The target was Photosystem I assembly BtpA, from Archaeoglobaceae.

Target sequence: MIIGVLHLKPLPGSPRYSDFNEVIEHAVRNAGKLEEGGVSAILVENYGDFPYLREVGKETVACMTAVIKEIQKEIHIPVGVNVLRNDAIASCAIAKAAGAEFIRVNQAAFPSAAPEGFLEPAAGTLARYMRMIDLKARVYADVNVKHAVHFAAIEDYLENIERTFADAVIVTGKKTGMAPDLAELKKIKEAVEIPVFAGSGINTSNIARFAEYADGFIVGSYFKAGDEIEVEKVEKLCRLARSLKR

Starting nanobody (VHH), numbered sequentially along the chain: EVKLVESGGGLVQPGGSLRLSCAASGGTFSLYEMGWYRQTPGKQRDLVADIIGSGRTNYGDSVKGRFTISRDNTKNTVYLQMNSLKPEDTAVYYCARAVEPAGFSSPAYYGYWGQGTQVTVSS

Modelled complex:
């Protein structure tokens, strides 16, 4: 299983916003490339909006929903949502409005310190909100999300994973572009009863080693040349990943 | 290889109950979404219910409140409890498993299907 990450250009209300038509055109074009390359689903992130807010404005929710609806006109694979940084409520609102099938949550349990500030655990608020709006989307929760200093030891996260109501966990490297620690991935896989996805730093050279413990992959930067998805890279990785399921 | 075997179908009177079972073999059961679909002659398969590995469920509109899907991961078995049966519930019922872990609710994402079991509701 490969989930391709679609990094949106800066949305209205963000510091580097320039043109909403360009946001839509870029998103639709690159979502099409991810589907053509054979990813199982697309995760949409407001990546261009840095520095991120912990709680986004109504304009981010509205514009991101509009972009996803335009993407869905052209692609037929599932779409998921992650509103950076850790705005799980905004992710749910967008997912409900657009009919997205999953959300990514950066900090579901225990707090952490990030460049955006103190990230509070989202699980309690998230669970109540999803019930309130009747959202059936899957919840994929990061364990030790990158770009944060974590107050709790990973063992404490894993002992409390069921309290997050996560449908899968995501394990990433320490920094953007770095692969996860293989020993840590193995430890997490052995500690949980739900699927484990590996993110960041996955490529054709290393995917076979991680596939022993990872049930799927979240891939963003590897697929890109500059700001564009390269279909050939997507095709190569997805073909290799399908062969490793055996 | 993945193999799914349904059982528990049969003839029942309107208002009656049946319990369907689906035994799964040849793979890791607990990581995958499981589903029940039904098909009447000349129509496409319709979602009846699905259940993810953690136990969260989803139901088709026509069966909400009457049917209950459950799973026993230690027995690699998924169940469908069918109560208050109506003649329009008459169909072949298929068990299915998602191709991918943490899968999706569309039939396009289900790659493993049982042979089906007939449920007939008539007076």
């Amino acid at each position: 299983m490969i989930i391709g990450v679609l990094h949106l250009k800066p949305l209205p209300g963000s510091p580097r916003y320039s043109d909403f038509n360009e946001v839509i055109e870029h998103a639709v074009r690159n979502a099409g490339k991810l589907e053509e390359g054979g990813v199982s689903a697309i995760l949409v992130e407001n990546y261009g909006d840095f520095p991120y807010l912990r709680e986004v404005g109504k304009e981010t929710v509205a514009c991101m929903t509009a972009v996803i609806k335009e993407i869905q006109k052209e692609i037929h694979i599932p779409v998921g949502v992650n509103v950076l940084r850790n705005d799980a409520i905004a992710s749910c609102a967008i997912a409900k409005a657009a009919g997205a099938e999953f959300i990514r949550v950066n900090q579901a349990a225990f707090p952490s310190a990030a460049p955006e500030g103190f990230l509070e655990p989202a699980a309690g608020t998230l669970a109540r909100y999803m019930r309130m709006i009747d959202l059936k989307a899957r919840v994929y929760a990061d364990v030790n999300v990158k770009h944060a200093v974590h107050f709790a030891a990973i063992e404490d996260y894993l002992e409390n994973i069921e309290r997050t109501f996560a449908d899968a966990v995501i394990v990433t490297g320490k920094k953007t572009g770095m692969a996860p620690d293989l020993a840590e991935l193995k430890k997490i896989k052995e500690a949980v009863e739900i699927p484990v996805f590996a993110g960041s730093g996955i490529n054709t050279s290393n995917i076979a080693r991680f596939a022993e413990y990872a049930d799927g992959f979240i891939v963003g930067s590897y697929f890109k040349a500059g700001d564009e998805i390269e279909v050939e890279k997507v095709e190569k990785l997805c073909r290799l990943a399908r062969s490793l399921k055996r | 290889e993945v193999k799914l075997v349904e059982s528990g179908g049969g003839l029942v009177q309107p208002g009656g109950s049946l319990r369907l079972s689906c035994a799964a073999s040849g793979g890791t059961f607990s990581l995958y979404e499981m589903g029940w679909y039904r098909q009447t002659p000349g129509k496409q398969r319709d979602l009846v219910a699905d259940i993810i590995g953690s136990g969260r469920t989803n139901y088709g509109d026509s069966v909400k409140g009457r049917f209950t899907i459950s799973r026993d991961n230690t027995k690699n078995t998924v169940y469908l409890q069918m109560n208050s049966l109506k003649p329009e519930d008459t169909a072949v019922y298929y068990c299915a498993r998602a191709v991918e872990p943490a899968g999706f609710s569309s039939p396009a994402y289900y790659g493993y299907w049982g042979q089906g079991t007939q449920v007939t509701v008539s007076s």

All structures, and all judgments of whether a mutation strengthened, weakened or preserved binding, were computed rather than measured.

## Variant 1: I52->W

The mutation I52->W in the binder's CDR2 gave a large predicted gain over the starting design. Isoleucine had only grazed target R138 and D167, whereas tryptophan packed against both and against A137, suggesting that the broad indole filled space left open before. Binder S54 and R56 also came to rest on target D167, and R56 no longer sat near the like charge of target R138. Binder A102 traded its contacts with target Y140 for packing on M1. This variant became the current lead.

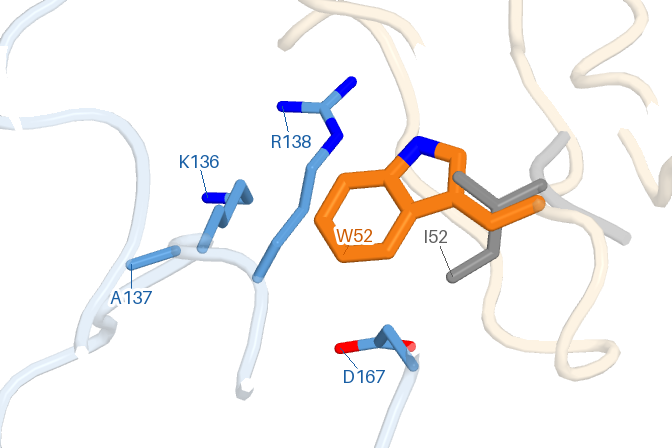
I52->W, with the old side chain in gray, the new one in orange, and target K136, A137, R138 and D167 in blue. Each close-up shows one of several predicted models, with close polar atoms joined by dashes; only those that persist from model to model count as bonds in the text.

## Variant 2: Y109->N

With Y109->N in CDR3, the variant scored below the current lead. Tyrosine had lain against target P78 and hydrogen-bonded to the backbone of target S40. Asparagine, probably too short to span the gap, made no lasting contact. Packing shifted at binder L31 and A102 without making up the difference, and Y109 was kept.

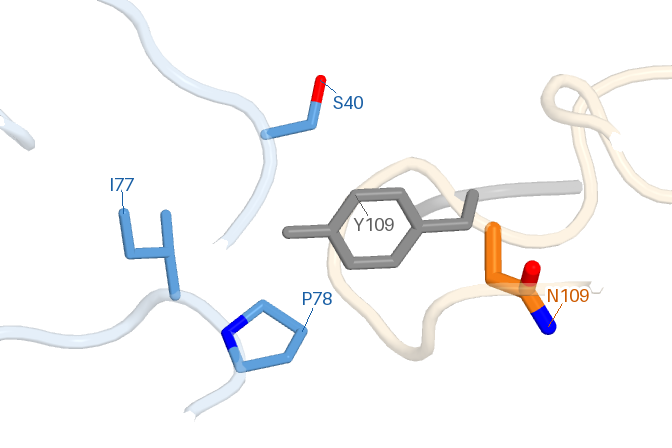
Y109->N beside target S40, I77 and P78.

## Variant 3: G103->S

The CDR3 mutation G103->S was predicted to stabilize the complex. Both residues made a backbone hydrogen bond to R138, on a target strand, and the only other change was that binder A102 left target M1, so the contacts did not explain the gain. Serine may have steadied the loop, since it allows fewer backbone conformations than glycine. S103 joined W52 in the current lead.

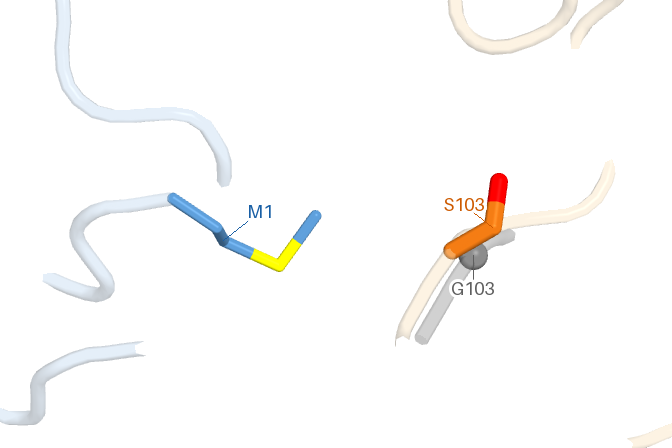
G103->S, shown with target M1.

## Variant 4: F104->T

F104->T, also in CDR3, brought a large predicted loss. The phenyl ring had nestled among target M1, A41, P78, E101 and F102, a mostly nonpolar patch. The threonine variant could not be placed reliably on the target, plausibly because a small, partly polar side chain could not cover that surface. The current lead kept F104.

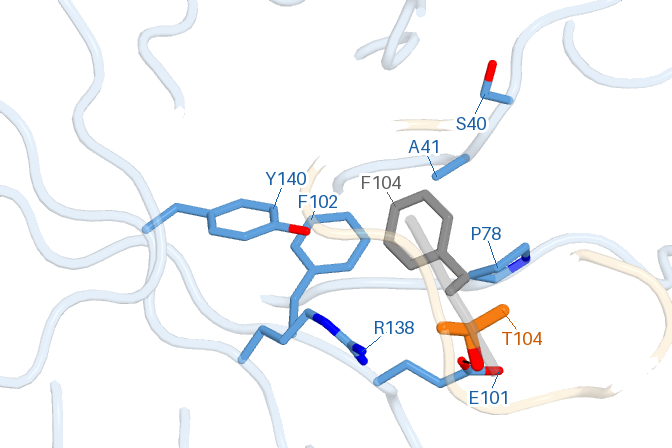
F104->T among target S40, A41, P78, E101, F102, R138 and Y140.

## Variant 5: R56->W

The variant carrying R56->W in CDR2 scored far below the current lead and was dropped. Arginine had packed on target D167, formed a salt bridge with it and hydrogen-bonded to the backbone of target A137. No trustworthy binding mode emerged with tryptophan. A neutral, rigid indole cannot replace arginine's charge or flexible reach, which likely accounted for the loss.

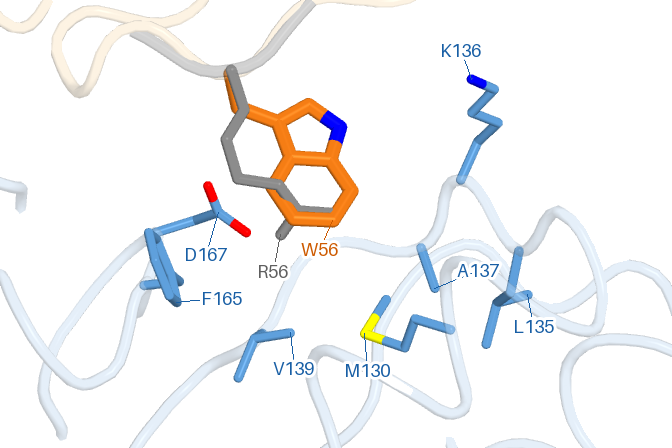
R56->W laid onto the current lead's pose, near target residues including K136, A137, F165 and D167.

## Variant 6: S54->Y

S54->Y in CDR2 was predicted to destabilize the complex severely. Serine had sat against target D167 and formed a hydrogen bond with it, while the tyrosine variant's position on the target was uncertain. Tyrosine also has a hydroxyl, but carries it beyond a bulky ring, probably too far out for so close a partner. S54 stayed.

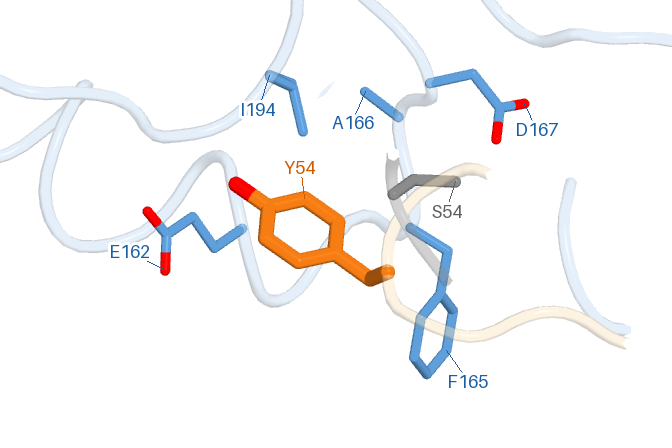
S54->Y with target E162, F165, A166, D167 and I194.

## Variant 7: S103->T

A predicted loss followed from S103->T in CDR3. The backbone hydrogen bond to target R138 survived, and the contacts offered no explanation. Threonine's branched side chain may have suited the loop's shape less well. Serine, favored over both glycine and threonine, remained in the current lead.

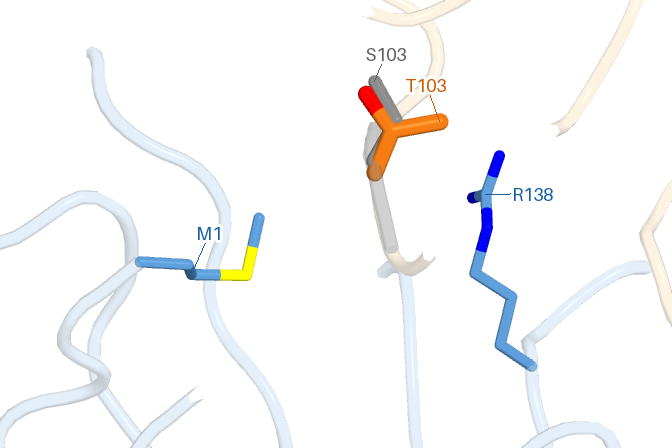
S103->T near target M1 and R138.

## Variant 8: F104->Y

The CDR3 mutation F104->Y scored far below the current lead and was not kept. Phenylalanine had fitted against target M1, A41, P78, E101 and F102, but one added hydroxyl left the variant without a dependable placement. The patch may have offered neither room nor a hydrogen-bonding partner for a polar group at the ring's tip.

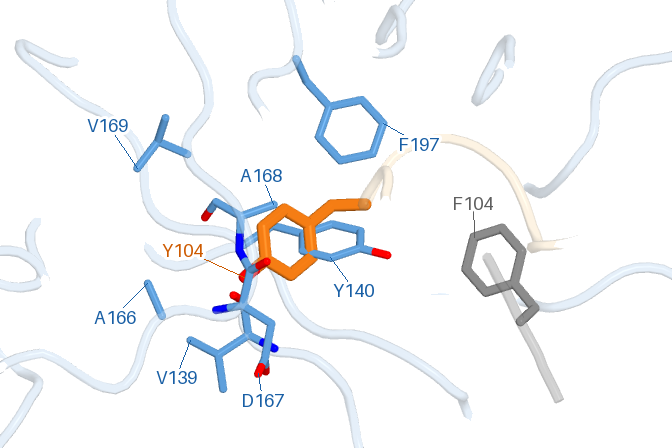
F104->Y superimposed on the current lead's pose, with target residues including V139, Y140, D167 and F197.

## Variant 9: F104->D

At the same position, F104->D produced a large predicted loss. The mutation removed the ring that had packed around target P78 and F102, and the resulting complex was too uncertain to interpret. A carboxylate is costly to strip of water, and here it might also have been repelled by target E101. The current lead was unchanged.

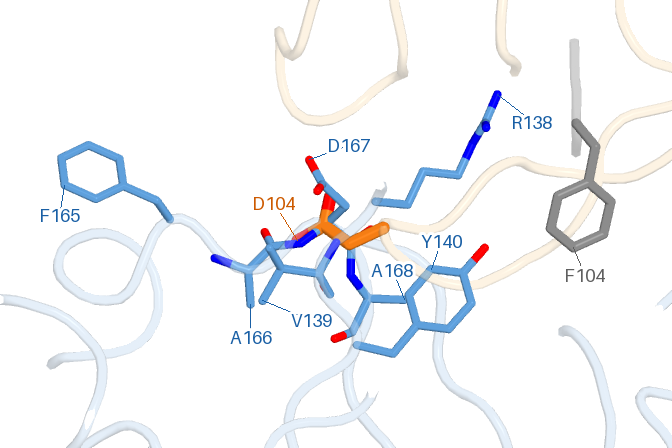
F104->D overlaid on the current lead's pose, with target residues including R138, Y140, F165 and D167.

## Variant 10: F104->W

F104->W was predicted to destabilize the complex greatly. Tryptophan touched the same target residues as phenylalanine and added S40, while binder N58 came away from target K136. These contacts hardly explained so large a loss, although the bigger ring may have fitted only by shifting the binder. Phenylalanine was retained, apparently matching the site in both size and nonpolar character.

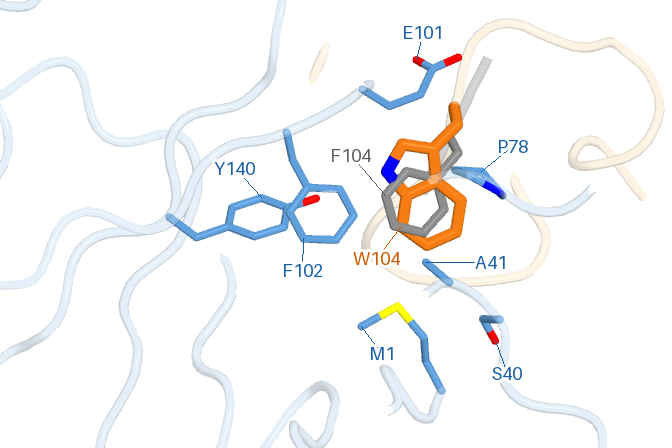
F104->W among target M1, S40, A41, P78, E101, F102 and Y140.

## Variant 11: S105->N

With S105->N in CDR3, the design scored far below the current lead. Serine had hydrogen-bonded to target E101 through both backbone and side chain. Asparagine kept the backbone bond, but its side chain bonded to target R138 instead. The short hydroxyl may have held the loop in better register with E101, though the exchange alone did not clearly explain the size of the loss. S105 was kept.

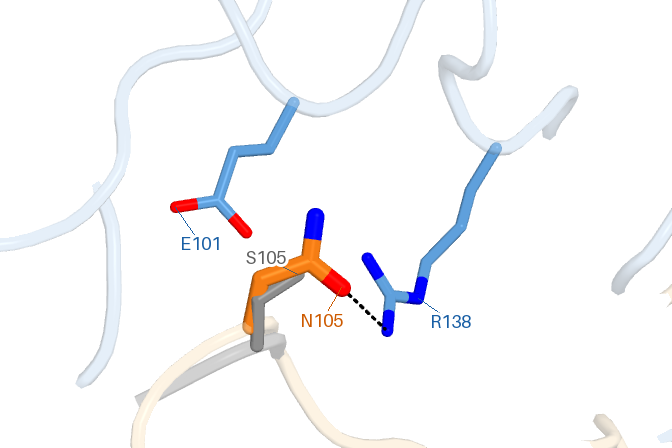
S105->N beside target E101 and R138.

## Variant 12: P101->W

P101->W in CDR3 led to a large predicted loss and was discarded. Proline had rested on target P195 and D215. Tryptophan kept both, reached target M1, Y140 and F197, and hydrogen-bonded to the D215 backbone. Elsewhere, however, binder N58 and A102 lost their packing on target K136 and F197, respectively, and binder S105 lost its backbone bond to target E101. Replacing a rigid proline with a bulky residue probably distorted the loop.

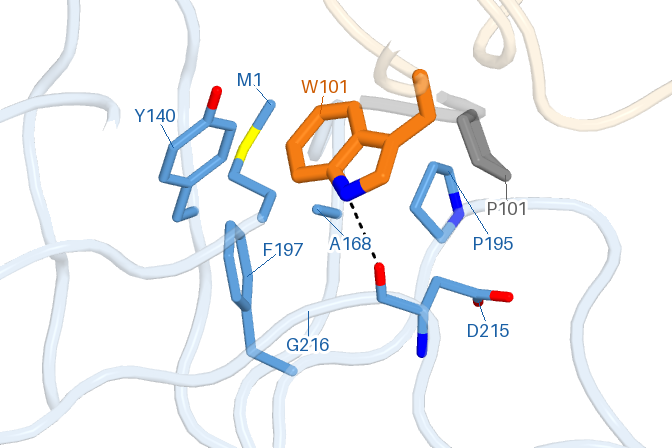
P101->W with target residues including M1, Y140, P195, F197 and D215.

## Variant 13: N58->F

The CDR2 variant N58->F scored far below the current lead. Either side chain packed on target K136, which in the variant also touched binder W52 and formed a salt bridge with binder D50. Binder A102 gained a backbone bond to target Y140 but left F197, while binder R56 lost its packing on target D167 and binder S105 a hydrogen bond to target E101. These scattered changes pointed to no single cause, and N58 stayed.

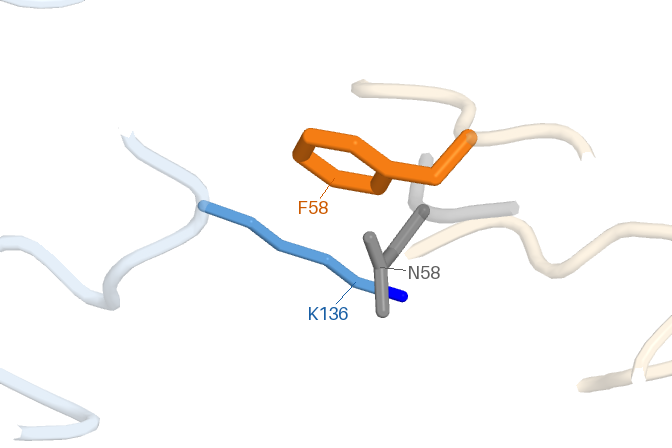
N58->F next to target K136.

## Variant 14: E33->Y

In CDR1, E33->Y was predicted to destabilize the complex sharply. Glutamate had formed a salt bridge with target R138, and with tyrosine no convincing bound arrangement was found. Loss of the negative charge was a likely reason, though the ring's bulk could have contributed. The current lead retained E33.

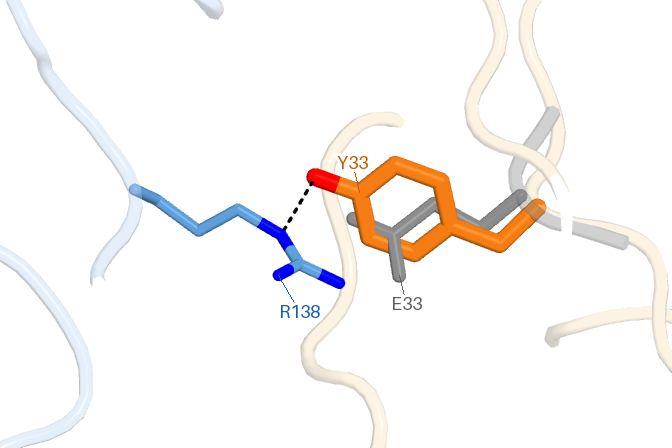
E33->Y next to target R138.

## Variant 15: S54->M

The mutation S54->M in CDR2 gave a large predicted loss and was set aside. Methionine could not supply serine's side-chain hydrogen bond to target D167, and the variant's placement remained unresolved. Since a flexible chain and an aromatic ring had both fared badly, the position appeared to need a small hydrogen-bond donor.

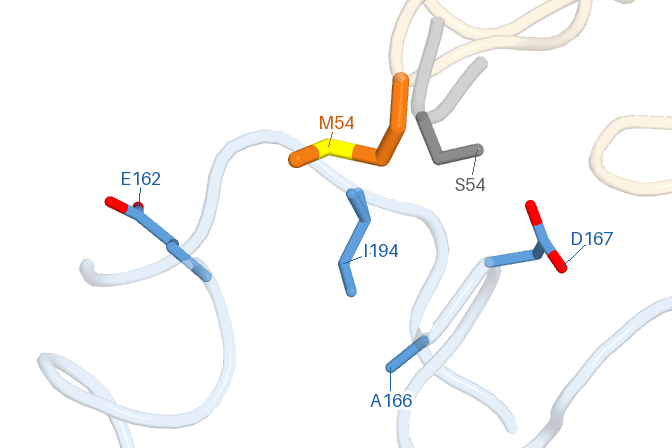
S54->M near target E162, A166, D167 and I194.

## Variant 16: G53->T

With G53->T in CDR2, the variant scored above the current lead. Glycine had only brushed target E193, whereas threonine hydrogen-bonded to the backbone of target D167 and packed on P195. Its hydroxyl and methyl groups seemed well suited to these adjoining polar and nonpolar loop surfaces.

Binder S30 also gained a hydrogen bond to the target E193 backbone, and binder L31 and W52 reached target D215 and K136, respectively. These additions apparently outweighed the loss of binder R56's packing on target D167 and binder Y109's bond to target S40. T53 was carried forward with W52 and S103.

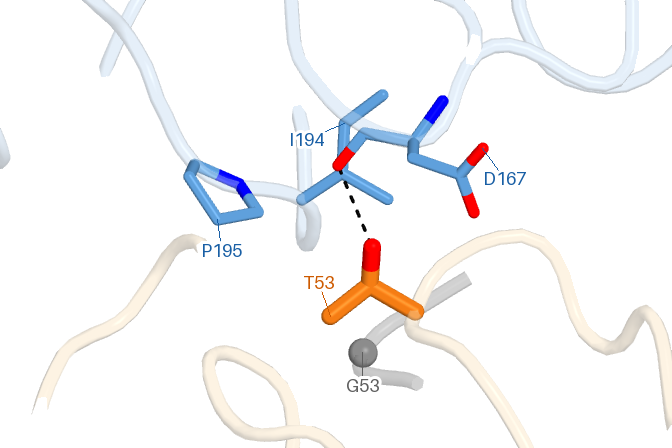
G53->T with target D167, I194 and P195.

## Variant 17: A102->W

A102->W in CDR3 was predicted to destabilize the complex. Tryptophan preserved alanine's packing on target M1 and F197 and added S40, but binder S103 and S105 lost their backbone hydrogen bonds to target R138 and E101. Binder F104 also exchanged contact with target A41 for R138. The indole probably pushed the neighboring residues out of place, and A102 was kept.

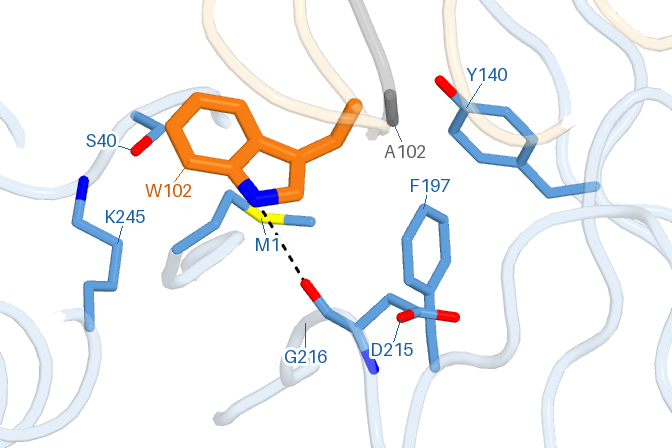
A102->W among target residues including M1, S40, Y140 and F197.

## The final design

The best design combined I52->W, G53->T and G103->S. It scored far above the start, and its interface was predicted with confidence.

Final sequence: EVKLVESGGGLVQPGGSLRLSCAASGGTFSLYEMGWYRQTPGKQRDLVADIWTSGRTNYGDSVKGRFTISRDNTKNTVYLQMNSLKPEDTAVYYCARAVEPASFSSPAYYGYWGQGTQVTVSS

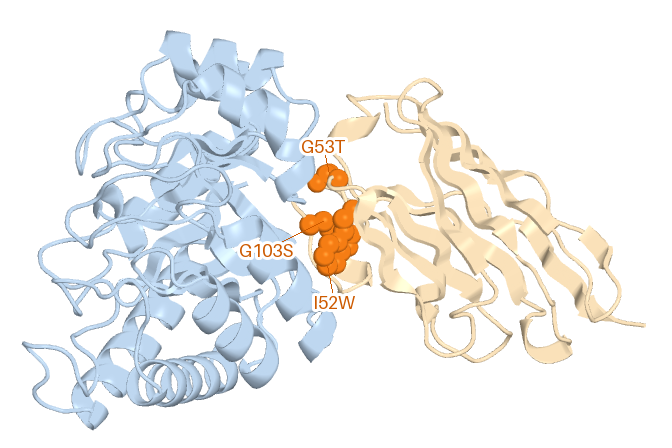
The whole final complex, with the target in pale blue, the binder in pale orange and the side chains that differ from the start as orange spheres.

## What the target wants from a binder

The predictions favored a CDR2 fitted closely around target K136 to R138 and D167. This meant a broad aromatic side chain at binder position 52, small hydroxyl-bearing residues at 53 and 54, and arginine at 56 to pair with target D167. Asparagine was preferred to phenylalanine at 58, and in CDR1 glutamate at 33 answered the charge of target R138.

In CDR3, the predictions favored phenylalanine at 104 on the patch formed by target M1, A41, P78, E101 and F102, with even tyrosine and tryptophan scoring far lower. Around it they preferred compact binder residues, namely P101, A102, S103 and S105, in a loop that hydrogen-bonded to target R138 and E101. Binder Y109 supplied a ring against target P78.

The changes to avoid were those that removed a salt bridge, shortened Y109, replaced F104 or enlarged S54 and the compact CDR3 residues. Extra contacts were no guarantee, as tryptophan at 101, 102 and 104 showed. The predicted gains came where the original residue had made little or no side-chain contact with the target.